Client: This site poses a mixed chemical problem: small, greasy strand residues lie beside acidic loops, with an arginine close by. A binder has to fill the nonpolar part snugly and still answer charges of both signs. The target is a DUF2185 domain-containing protein from Comamonadaceae, and the binder is a nanobody. Both are numbered sequentially from the first residue shown.
Target: MTWNFLQPRNLAVITTNRVVAGENEVLHVSHDEDDGGWQFLDGAAFAEADALVVGLGRMIDSDPTLAELADLPEGFVAKRRSKSDAWVRERRV
Starting nanobody: QVQLVESGGGLVQAGGSLRLSCAASGSILSIGSVGWYRQAPGKQRELVAAILYRGRMLYADSVKGRFTLSRDNAKNTVYLQMNSLKPEDTAVYYCNVDYDESYWGQGTQVTVSS

The two are predicted to dock like this:
Amino acid sequence: MTWNFLQPRNLAVITTNRVVAGENEVLHVSHDEDDGGWQFLDGAAFAEADALVVGLGRMIDSDPTLAELADLPEGFVAKRRSKSDAWVRERRV
Amino acid sequence: QVQLVESGGGLVQAGGSLRLSCAASGSILSIGSVGWYRQAPGKQRELVAAILYRGRMLYADSVKGRFTLSRDNAKNTVYLQMNSLKPEDTAVYYCNVDYDESYWGQGTQVTVSS
């Protein structure tokens, strides 16, 4: 079990209730420049009522394909059309 | 083994204040972040406030300017100061710690009468 993120497993990250429930896949990931925070979102319309704060390790354990993003720089987002598609990285404007 | 205990709820008049506490067994709060959530009858549980990376505090728009998070590492306790309470703040408030699995307290009832 290799942990490749610079951040610890217990880093508080933002996701949604639907992602944690397994109803939606993580399709949009950001590594925020402002605070070094991470968001793991499904790309659907996002409301504060849907927000959930979880440990980074829980996200990676639930979807190991997220581990590929361990080197995503601050200020970048990664998007994919489905869990089986490759990530496309881009600088957030 | 993580155990979380919320306290400080109760009945208060609109415009009043309450201070919620979340005490953790062991050192869980010193190694992670804590979130406060609330659930009103017939509604989905929603995030109220959380401590994020590098000490950033996240607040729901509905509570910004009225609620304040703080942490006392010596007591392994996190506080939610709730001021200018409104009837729509009525809910069961839950403390959560999440890293490799989710740990929840049993909740504390806050009731704000008009």
């Amino acid at each position: 079990m290799t942990w490749n993120f610079l951040q610890p497993r217990n880093l508080a990250v933002i996701t949604t209730n639907r992602v944690v429930a397994g109803e939606n896949e993580v399709l949009h990931v950001s590594h925020d420049e402002d605070d070094g925070g991470w968001q793991f979102l499904d790309g659907a319309a996002f409301a504060e009522a849907d927000a959930l704060v979880v440990g980074l390790g829980r996200m990676i354990d639930s979807d190991p394909t997220l581990a590929e993003l361990a080197d995503l720089p601050e200020g970048f987002v990664a998007k994919r059309r489905s869990k089986s598609d490759a990530w496309v990285r881009e600088r957030r404007v | 083994q993580v155990q979380l205990v919320e306290s400080g709820g109760g009945l208060v008049q609109a415009g009043g204040s309450l201070r919620l506490s979340c005490a953790a067994s062991g050192s869980i709060l010193s190694i992670g972040s804590v979130g406060w959530y609330r659930q009103a009858p017939g509604k989905q549980r929603e995030l109220v406030a959380a401590i994020l990376y590098r000490g950033r505090m996240l607040y729901a728009d509905s509570v910004k300017g009225r609620f304040t998070l703080s942490r006392d590492n010596a007591k392994n306790t996190v506080y939610l100061q709730m001021n200018s309470l409104k009837p729509e703040d009525t809910a069961v408030y839950y403390c959560n710690v999440d890293y490799d699995e989710s740990y929840w307290g049993q909740g504390t009832q806050v009731t704000v009468s008009s």

Consultant: Everything I say about structure or binding comes from computation; no experiment has yet checked any of it. The starting nanobody is the current lead until a variant displaces it.

Client: Does the S33->A/D98->E variant enhance binding to the target? In the lead, CDR1 S33 rests on target A12. CDR3 D98 packs against target V54 and R58, forms a salt bridge with R58, and its side chain hydrogen-bonds to the G55 backbone.

Consultant: No, it is predicted to reduce binding, so the lead stays. The new contacts can't be modelled reliably. Glutamate keeps the charge but is longer, which may upset a close fit; the two substitutions aren't separated here.

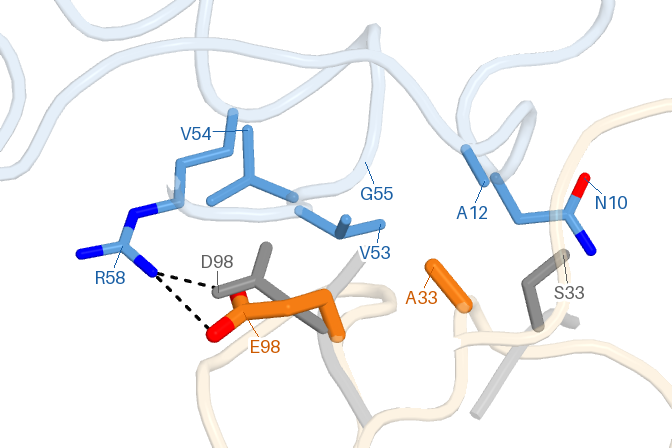
Binder substitutions S33->A and D98->E near target A12, V54, G55 and R58, with old side chains gray, new ones orange and target residues blue. Each close-up shows one of several predicted models, with close polar atoms joined by dashes; the description keeps to bonds found in a majority of the models.

Client: What would you expect G32->I/S33->T/D98->S to do to the strength of binding, if anything? G32 only grazes target N10, while S33 and D98 hold the contacts just described.

Consultant: Probably weaken it, by a plain margin, and the lead is unchanged. No trustworthy placement emerges for the new side chains. Serine has no charge to pair with target R58, a likely contributor, though three changes are mixed together.

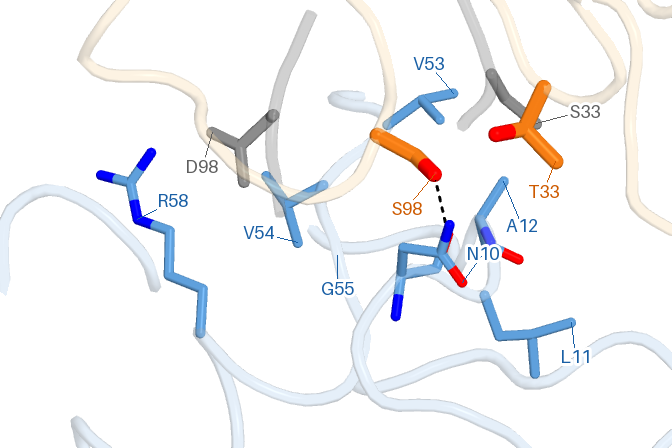
Binder substitutions S33->T and D98->S near target N10, A12, G55 and R58.

Client: Could you check whether S33->Q/D98->N gives the target a stronger partner than the current lead? The same two contact sites are involved, at target A12 and around R58.

Consultant: No, a much weaker one is predicted, and the lead remains. The interface isn't resolved with confidence. Asparagine is close to aspartate in size but neutral, so losing the salt bridge probably hurts; glutamine's share is unknown.

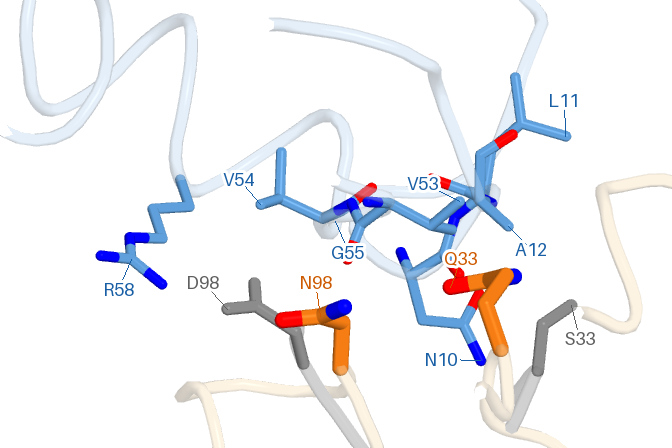
Binder substitutions S33->Q and D98->N laid onto the earlier design's pose, near target A12, V54, G55 and R58.

Client: Does D98->W alone enhance binding? It replaces the acid that pairs with target R58 and also touches V54 and G55.

Consultant: No, the prediction is a large reduction, with no change of lead. The tryptophan's position is uncertain. It is bulky and uncharged, so it probably can't replace the lost salt bridge.

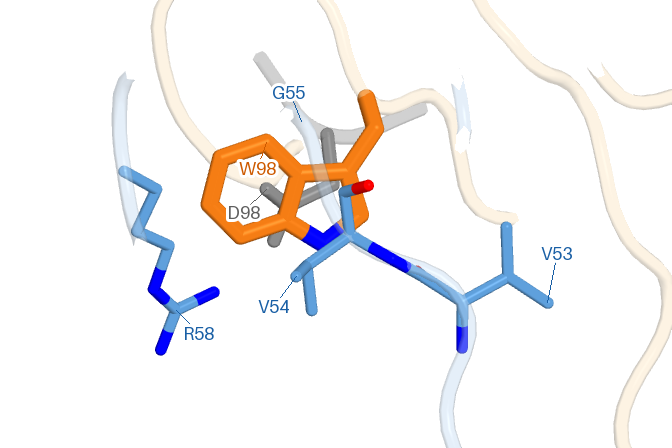
Binder substitution D98->W laid onto the earlier design's pose, near target V53, V54, G55 and R58.

Client: And D98->Y/Y99->W/S102->L: what would that do to the strength of binding? Y99 packs on target N10 and shares a backbone-to-backbone hydrogen bond with R58; S102 just reaches R58.

Consultant: Probably weaken it greatly, so the lead holds. The model offers no dependable contacts for the three newcomers. Loss of the acid at 98 is a reasonable suspect, but this variant can't isolate it.

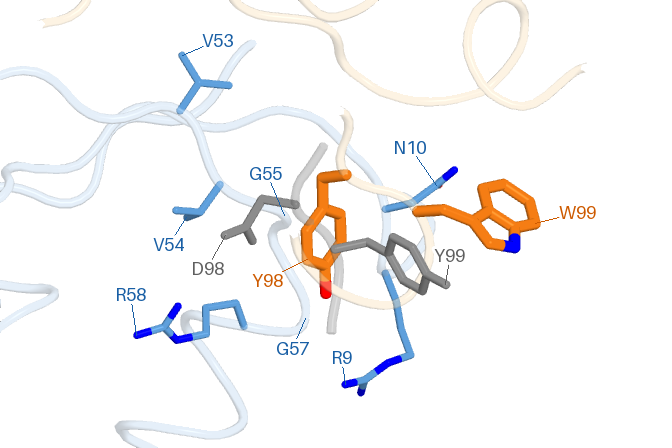
Binder substitutions D98->Y and Y99->W near target N10, V54, G55 and R58.

Client: Does S33->P give the target a stronger partner than the current lead? The serine packs only on target A12.

Consultant: Yes, a far stronger partner is predicted, and this variant becomes the current lead. P33 now packs on target N10, A12, V54 and G55, although binder Y53 gives up its packing on G36. Proline's compact, nonpolar ring probably suits this small, largely nonpolar patch.

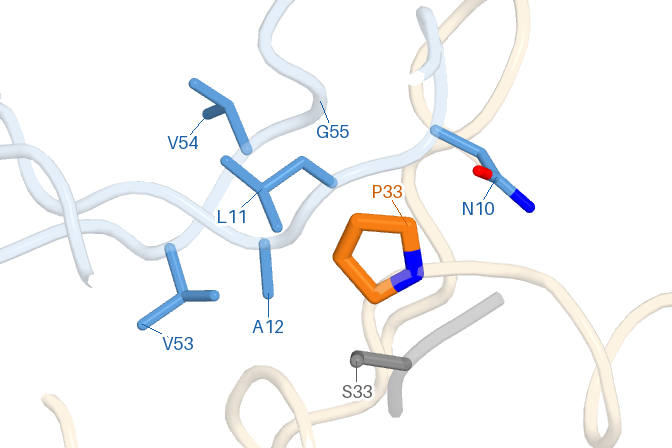
Binder substitution S33->P near target N10, A12, V54 and G55.

Client: Does P33->H enhance binding further? The proline covers those four target residues.

Consultant: No, it is predicted to reduce binding severely, so P33 stays. H33 keeps its packing on target N10 and A12 and its side chain hydrogen-bonds to the N10 backbone, but contact with V54 and G55 goes. Y53 regains G36, and D98 gains a backbone-to-backbone hydrogen bond with G55. Those gains evidently don't compensate, perhaps because histidine is more polar.

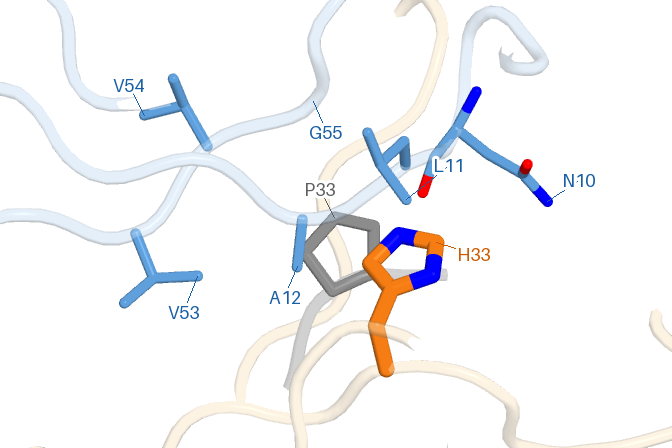
Binder substitution P33->H near target N10, A12, V54 and G55.

Client: What would R56->Q do to the strength of binding? This CDR2 arginine packs on target D35 and forms a salt bridge with it.

Consultant: Probably nothing; the two are predicted to be about equal, and the lead keeps R56. Q56 only skims D35 and, being neutral, can't form the salt bridge. That charge pair seems to add little here.

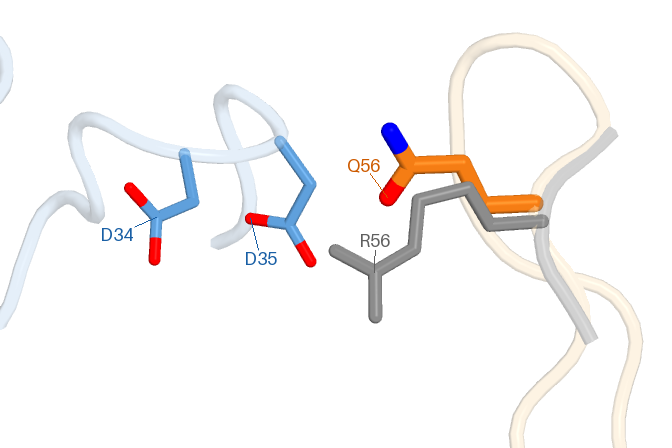
Binder substitution R56->Q near target D34 and D35.

Client: Is D98->Y, on its own this time, a stronger partner than the current lead? The aspartate still has its salt bridge to target R58 and its contacts with V54 and G55.

Consultant: No, a far weaker one by prediction, and the lead is retained. The tyrosine can't be placed with confidence. It is larger and lacks the negative charge, which probably leaves target R58 poorly answered.

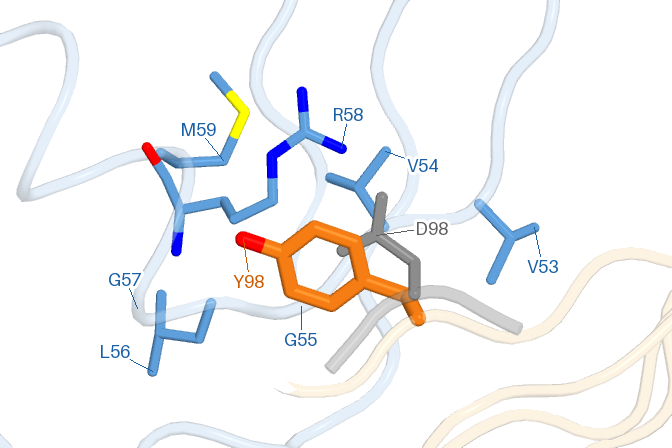
Binder substitution D98->Y laid onto the earlier design's pose, near target V54, G55 and R58.

Client: Does P33->R/D98->M/Y99->F enhance binding? P33 sits over target N10, A12, V54 and G55, D98 pairs with R58, and Y99 packs on N10.

Consultant: No, a large reduction is predicted, leaving the lead as it was. None of the replacements has a reliable modelled contact. Methionine can't supply the lost charge, but the harm can't be divided among the three.

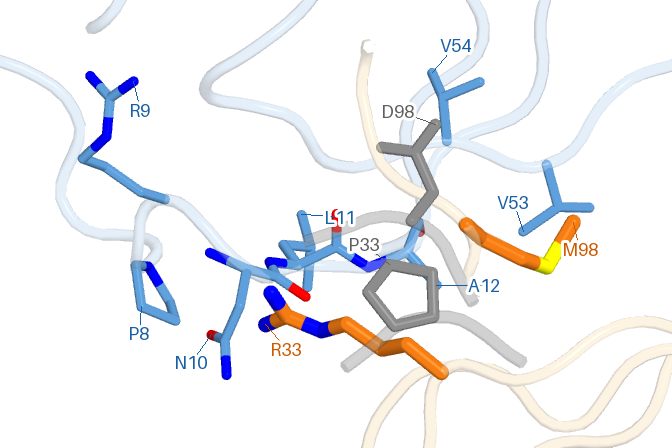
Binder substitutions P33->R and D98->M laid onto the earlier design's pose, near target N10, A12 and V54.

Client: What would you expect from P33->F/Y53->F/L58->M? Besides the proline's four contacts, Y53 packs on target L11 and L58 brushes I14.

Consultant: Probably much weaker binding, so none of the three is adopted. Yet F33 keeps all four contacts and adds V53, while F53 touches target L11, D35 and G36; M58 has no lasting contact. The contacts don't explain the drop.

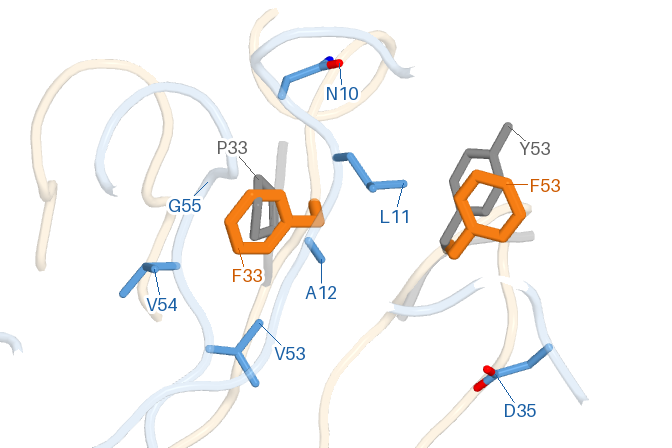
Binder substitutions P33->F and Y53->F near target N10, L11, A12, D35 and G55.

Client: Could I31->M/P33->I/A50->I make a stronger partner? I31 hydrogen-bonds to target N10 through its own backbone, P33 covers its usual patch, and A50 packs on V53.

Consultant: No, a far weaker one is expected, and the lead carries on. The contacts of the new side chains are unresolved. Isoleucine is bulkier than alanine, so crowding at 50 is possible, but nothing here separates the effects.

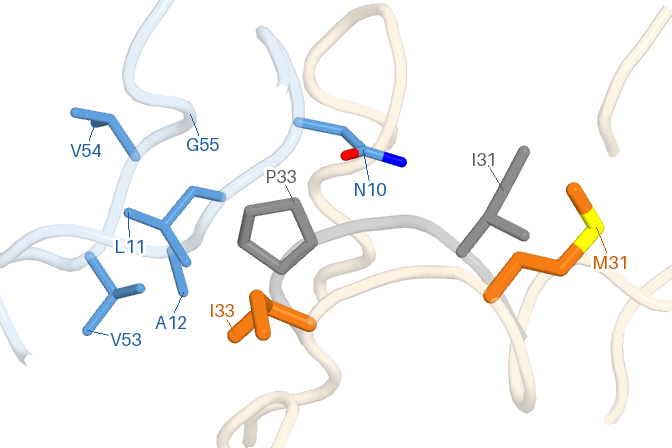
Binder substitutions I31->M and P33->I near target N10, A12, V53 and V54.

Client: Does P33->D enhance binding? It puts an acid where proline meets target N10, A12, V54 and G55.

Consultant: No, binding is predicted to fall sharply, and proline is kept. The model gives no firm view of D33's contacts. A charged group probably sits badly against a mostly nonpolar patch.

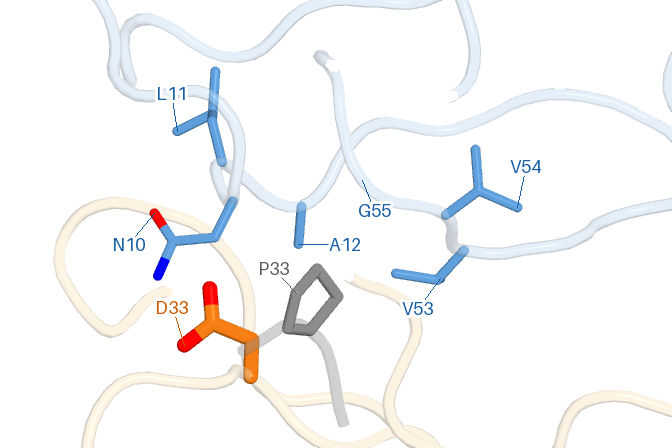
Binder substitution P33->D near target N10, A12, V54 and G55.

Client: What would Y53->G/D100->E/S102->L do to the strength of binding? Y53 packs on target L11, D100 has no steady contact, and S102 only grazes R58.

Consultant: Probably strengthen it, by a plain margin; all three substitutions enter the current lead. G53 merely brushes target L11 and A12, and E100 lightly meets R58. L102 packs on R58, and binder W104 now packs on L52, while Y99 loses N10. The added nonpolar contact may help, but credit belongs to the set.

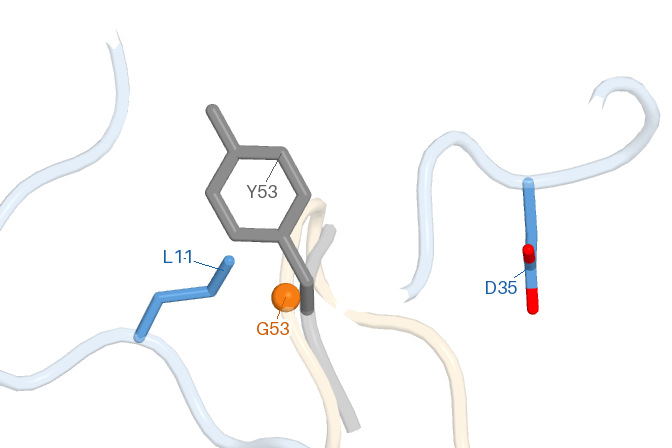
Binder substitution Y53->G near target L11 and D35.

Client: Is G32->S/L58->N a stronger partner than this new lead? G32 has no steady contact, and L58 packs on target I14.

Consultant: Yes, a stronger one is predicted, and both substitutions are carried forward. Neither new side chain holds a steady target contact. Elsewhere, binder E46 packs on target E48, L47 gains a backbone-to-backbone hydrogen bond with E48, and L52 packs on A12; R56 loses its salt bridge with D35. The benefit may be indirect, but its cause is unclear.

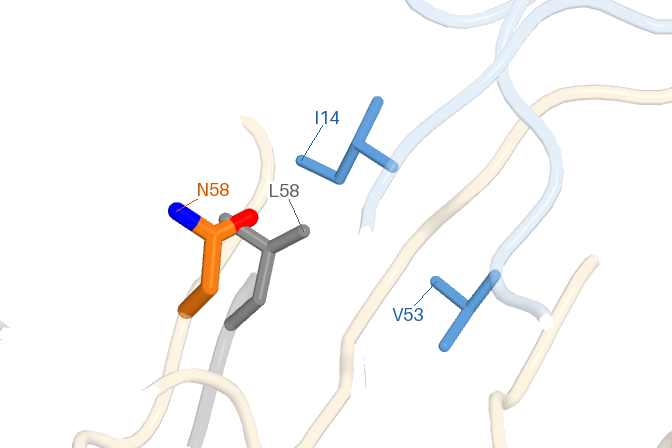
Binder substitution L58->N near target I14 and V53.

Client: Does G53->Y/D98->W enhance binding? G53 lightly touches target L11, A12, D35, G36 and G37, and D98 retains its R58 salt bridge.

Consultant: No, a large reduction is predicted, so the lead stands. Neither aromatic residue is placed reliably. Loss of the acid again offers a likely reason, though the tyrosine's effect isn't isolated.

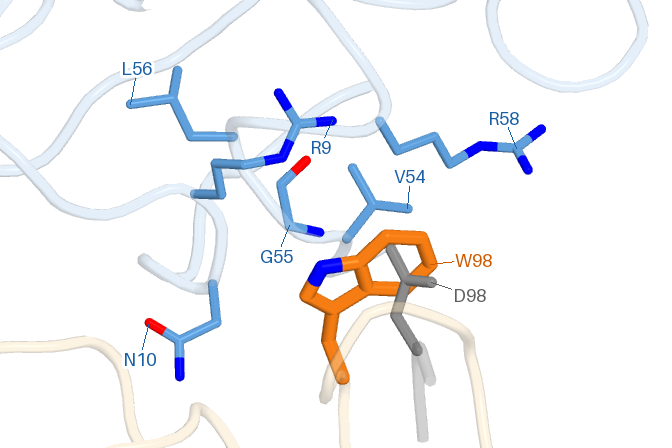
Binder substitutions G53->Y and D98->W near target N10, V54, G55 and R58.

Client: What would D98->T do, if anything? It is smaller than the aromatic replacements, but the same contacts to target V54, G55 and R58 are at stake.

Consultant: Probably weaken binding greatly; D98 remains in the lead. Its new contacts can't be read with confidence. Threonine is polar but uncharged, so it can't restore the salt bridge.

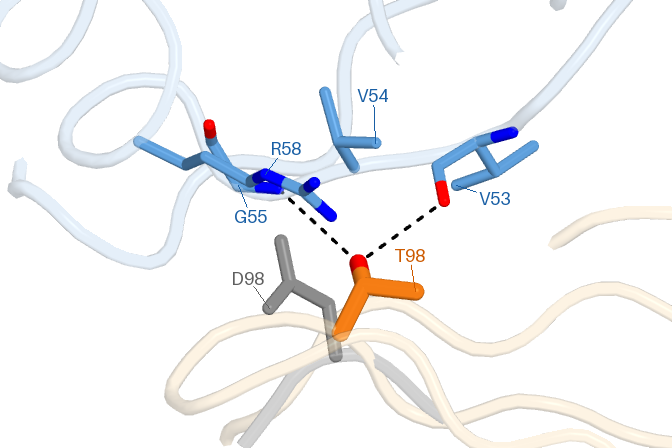
Binder substitution D98->T near target V53, V54, G55 and R58.

Client: Finally, does V34->F/R54->N/R56->G give a stronger partner? V34 barely meets target V53. R54 packs on D35, shares a backbone-to-backbone hydrogen bond with it and forms a salt bridge with E74. R56 packs on D35 and now pairs with D34.

Consultant: No, a weaker one is predicted, and the lead is unchanged. F34 still scarcely meets V53, N54 only skims D35, and G56 has no steady contact. Binder A50 and A60 also lose their packing on target V53 and E48. Removing two positive charges beside acidic loops probably contributes.

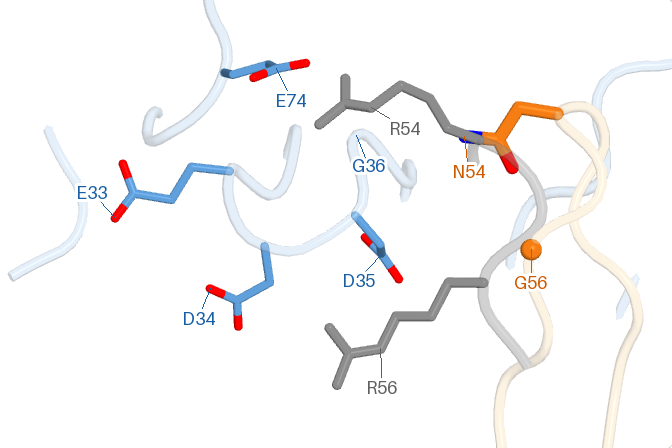
Binder substitutions R54->N and R56->G near target D34, D35 and E74.

Client: Which design finishes as the overall best?

Consultant: The G32->S/L58->N variant, which also carries S33->P, Y53->G, D100->E and S102->L. It is predicted to bind far better than the starting nanobody.
Final nanobody: QVQLVESGGGLVQAGGSLRLSCAASGSILSISPVGWYRQAPGKQRELVAAILGRGRMNYADSVKGRFTLSRDNAKNTVYLQMNSLKPEDTAVYYCNVDYEELYWGQGTQVTVSS

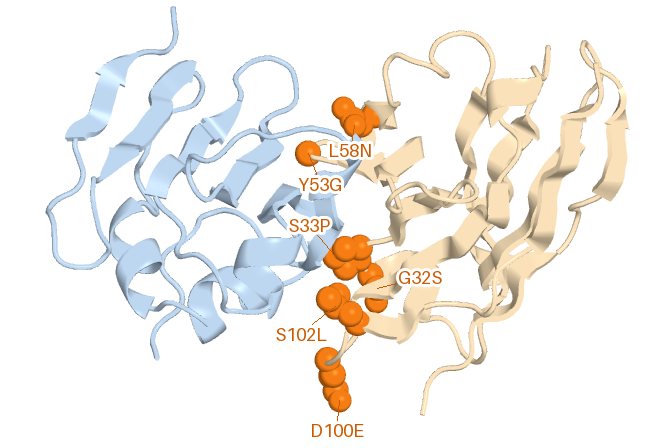
The whole final complex, with the target pale blue, the binder pale orange and the side chains that differ from the start shown as orange spheres.

Client: So what does this target want from a binder?

Consultant: The predictions favor an aspartate at 98, facing target R58, V54 and G55. Tryptophan, tyrosine and threonine each fail there alone; glutamate, serine, asparagine and methionine appear only in losing combinations.

At 33, they favor proline against target N10, A12, V54 and G55. Histidine and aspartate fail alone, while arginine, phenylalanine and isoleucine fail in company. More contact isn't sufficient, as F33 shows.

Near the acidic loops, a positive side chain at 54 looks sensible for D35 and E74, but its loss was tested only alongside other changes. R56 seems more negotiable, since glutamine matched it in an earlier lead.

Leucine at 102 can cover target V54 and R58, and glycine at 53 and asparagine at 58 are acceptable, though all three came in groups. Nonpolar Y37, L47 and W104 support the strand around target L52 and V53; they were never varied. Above all, avoid trading away the acid at 98 or the proline at 33 for bulk or extra polarity.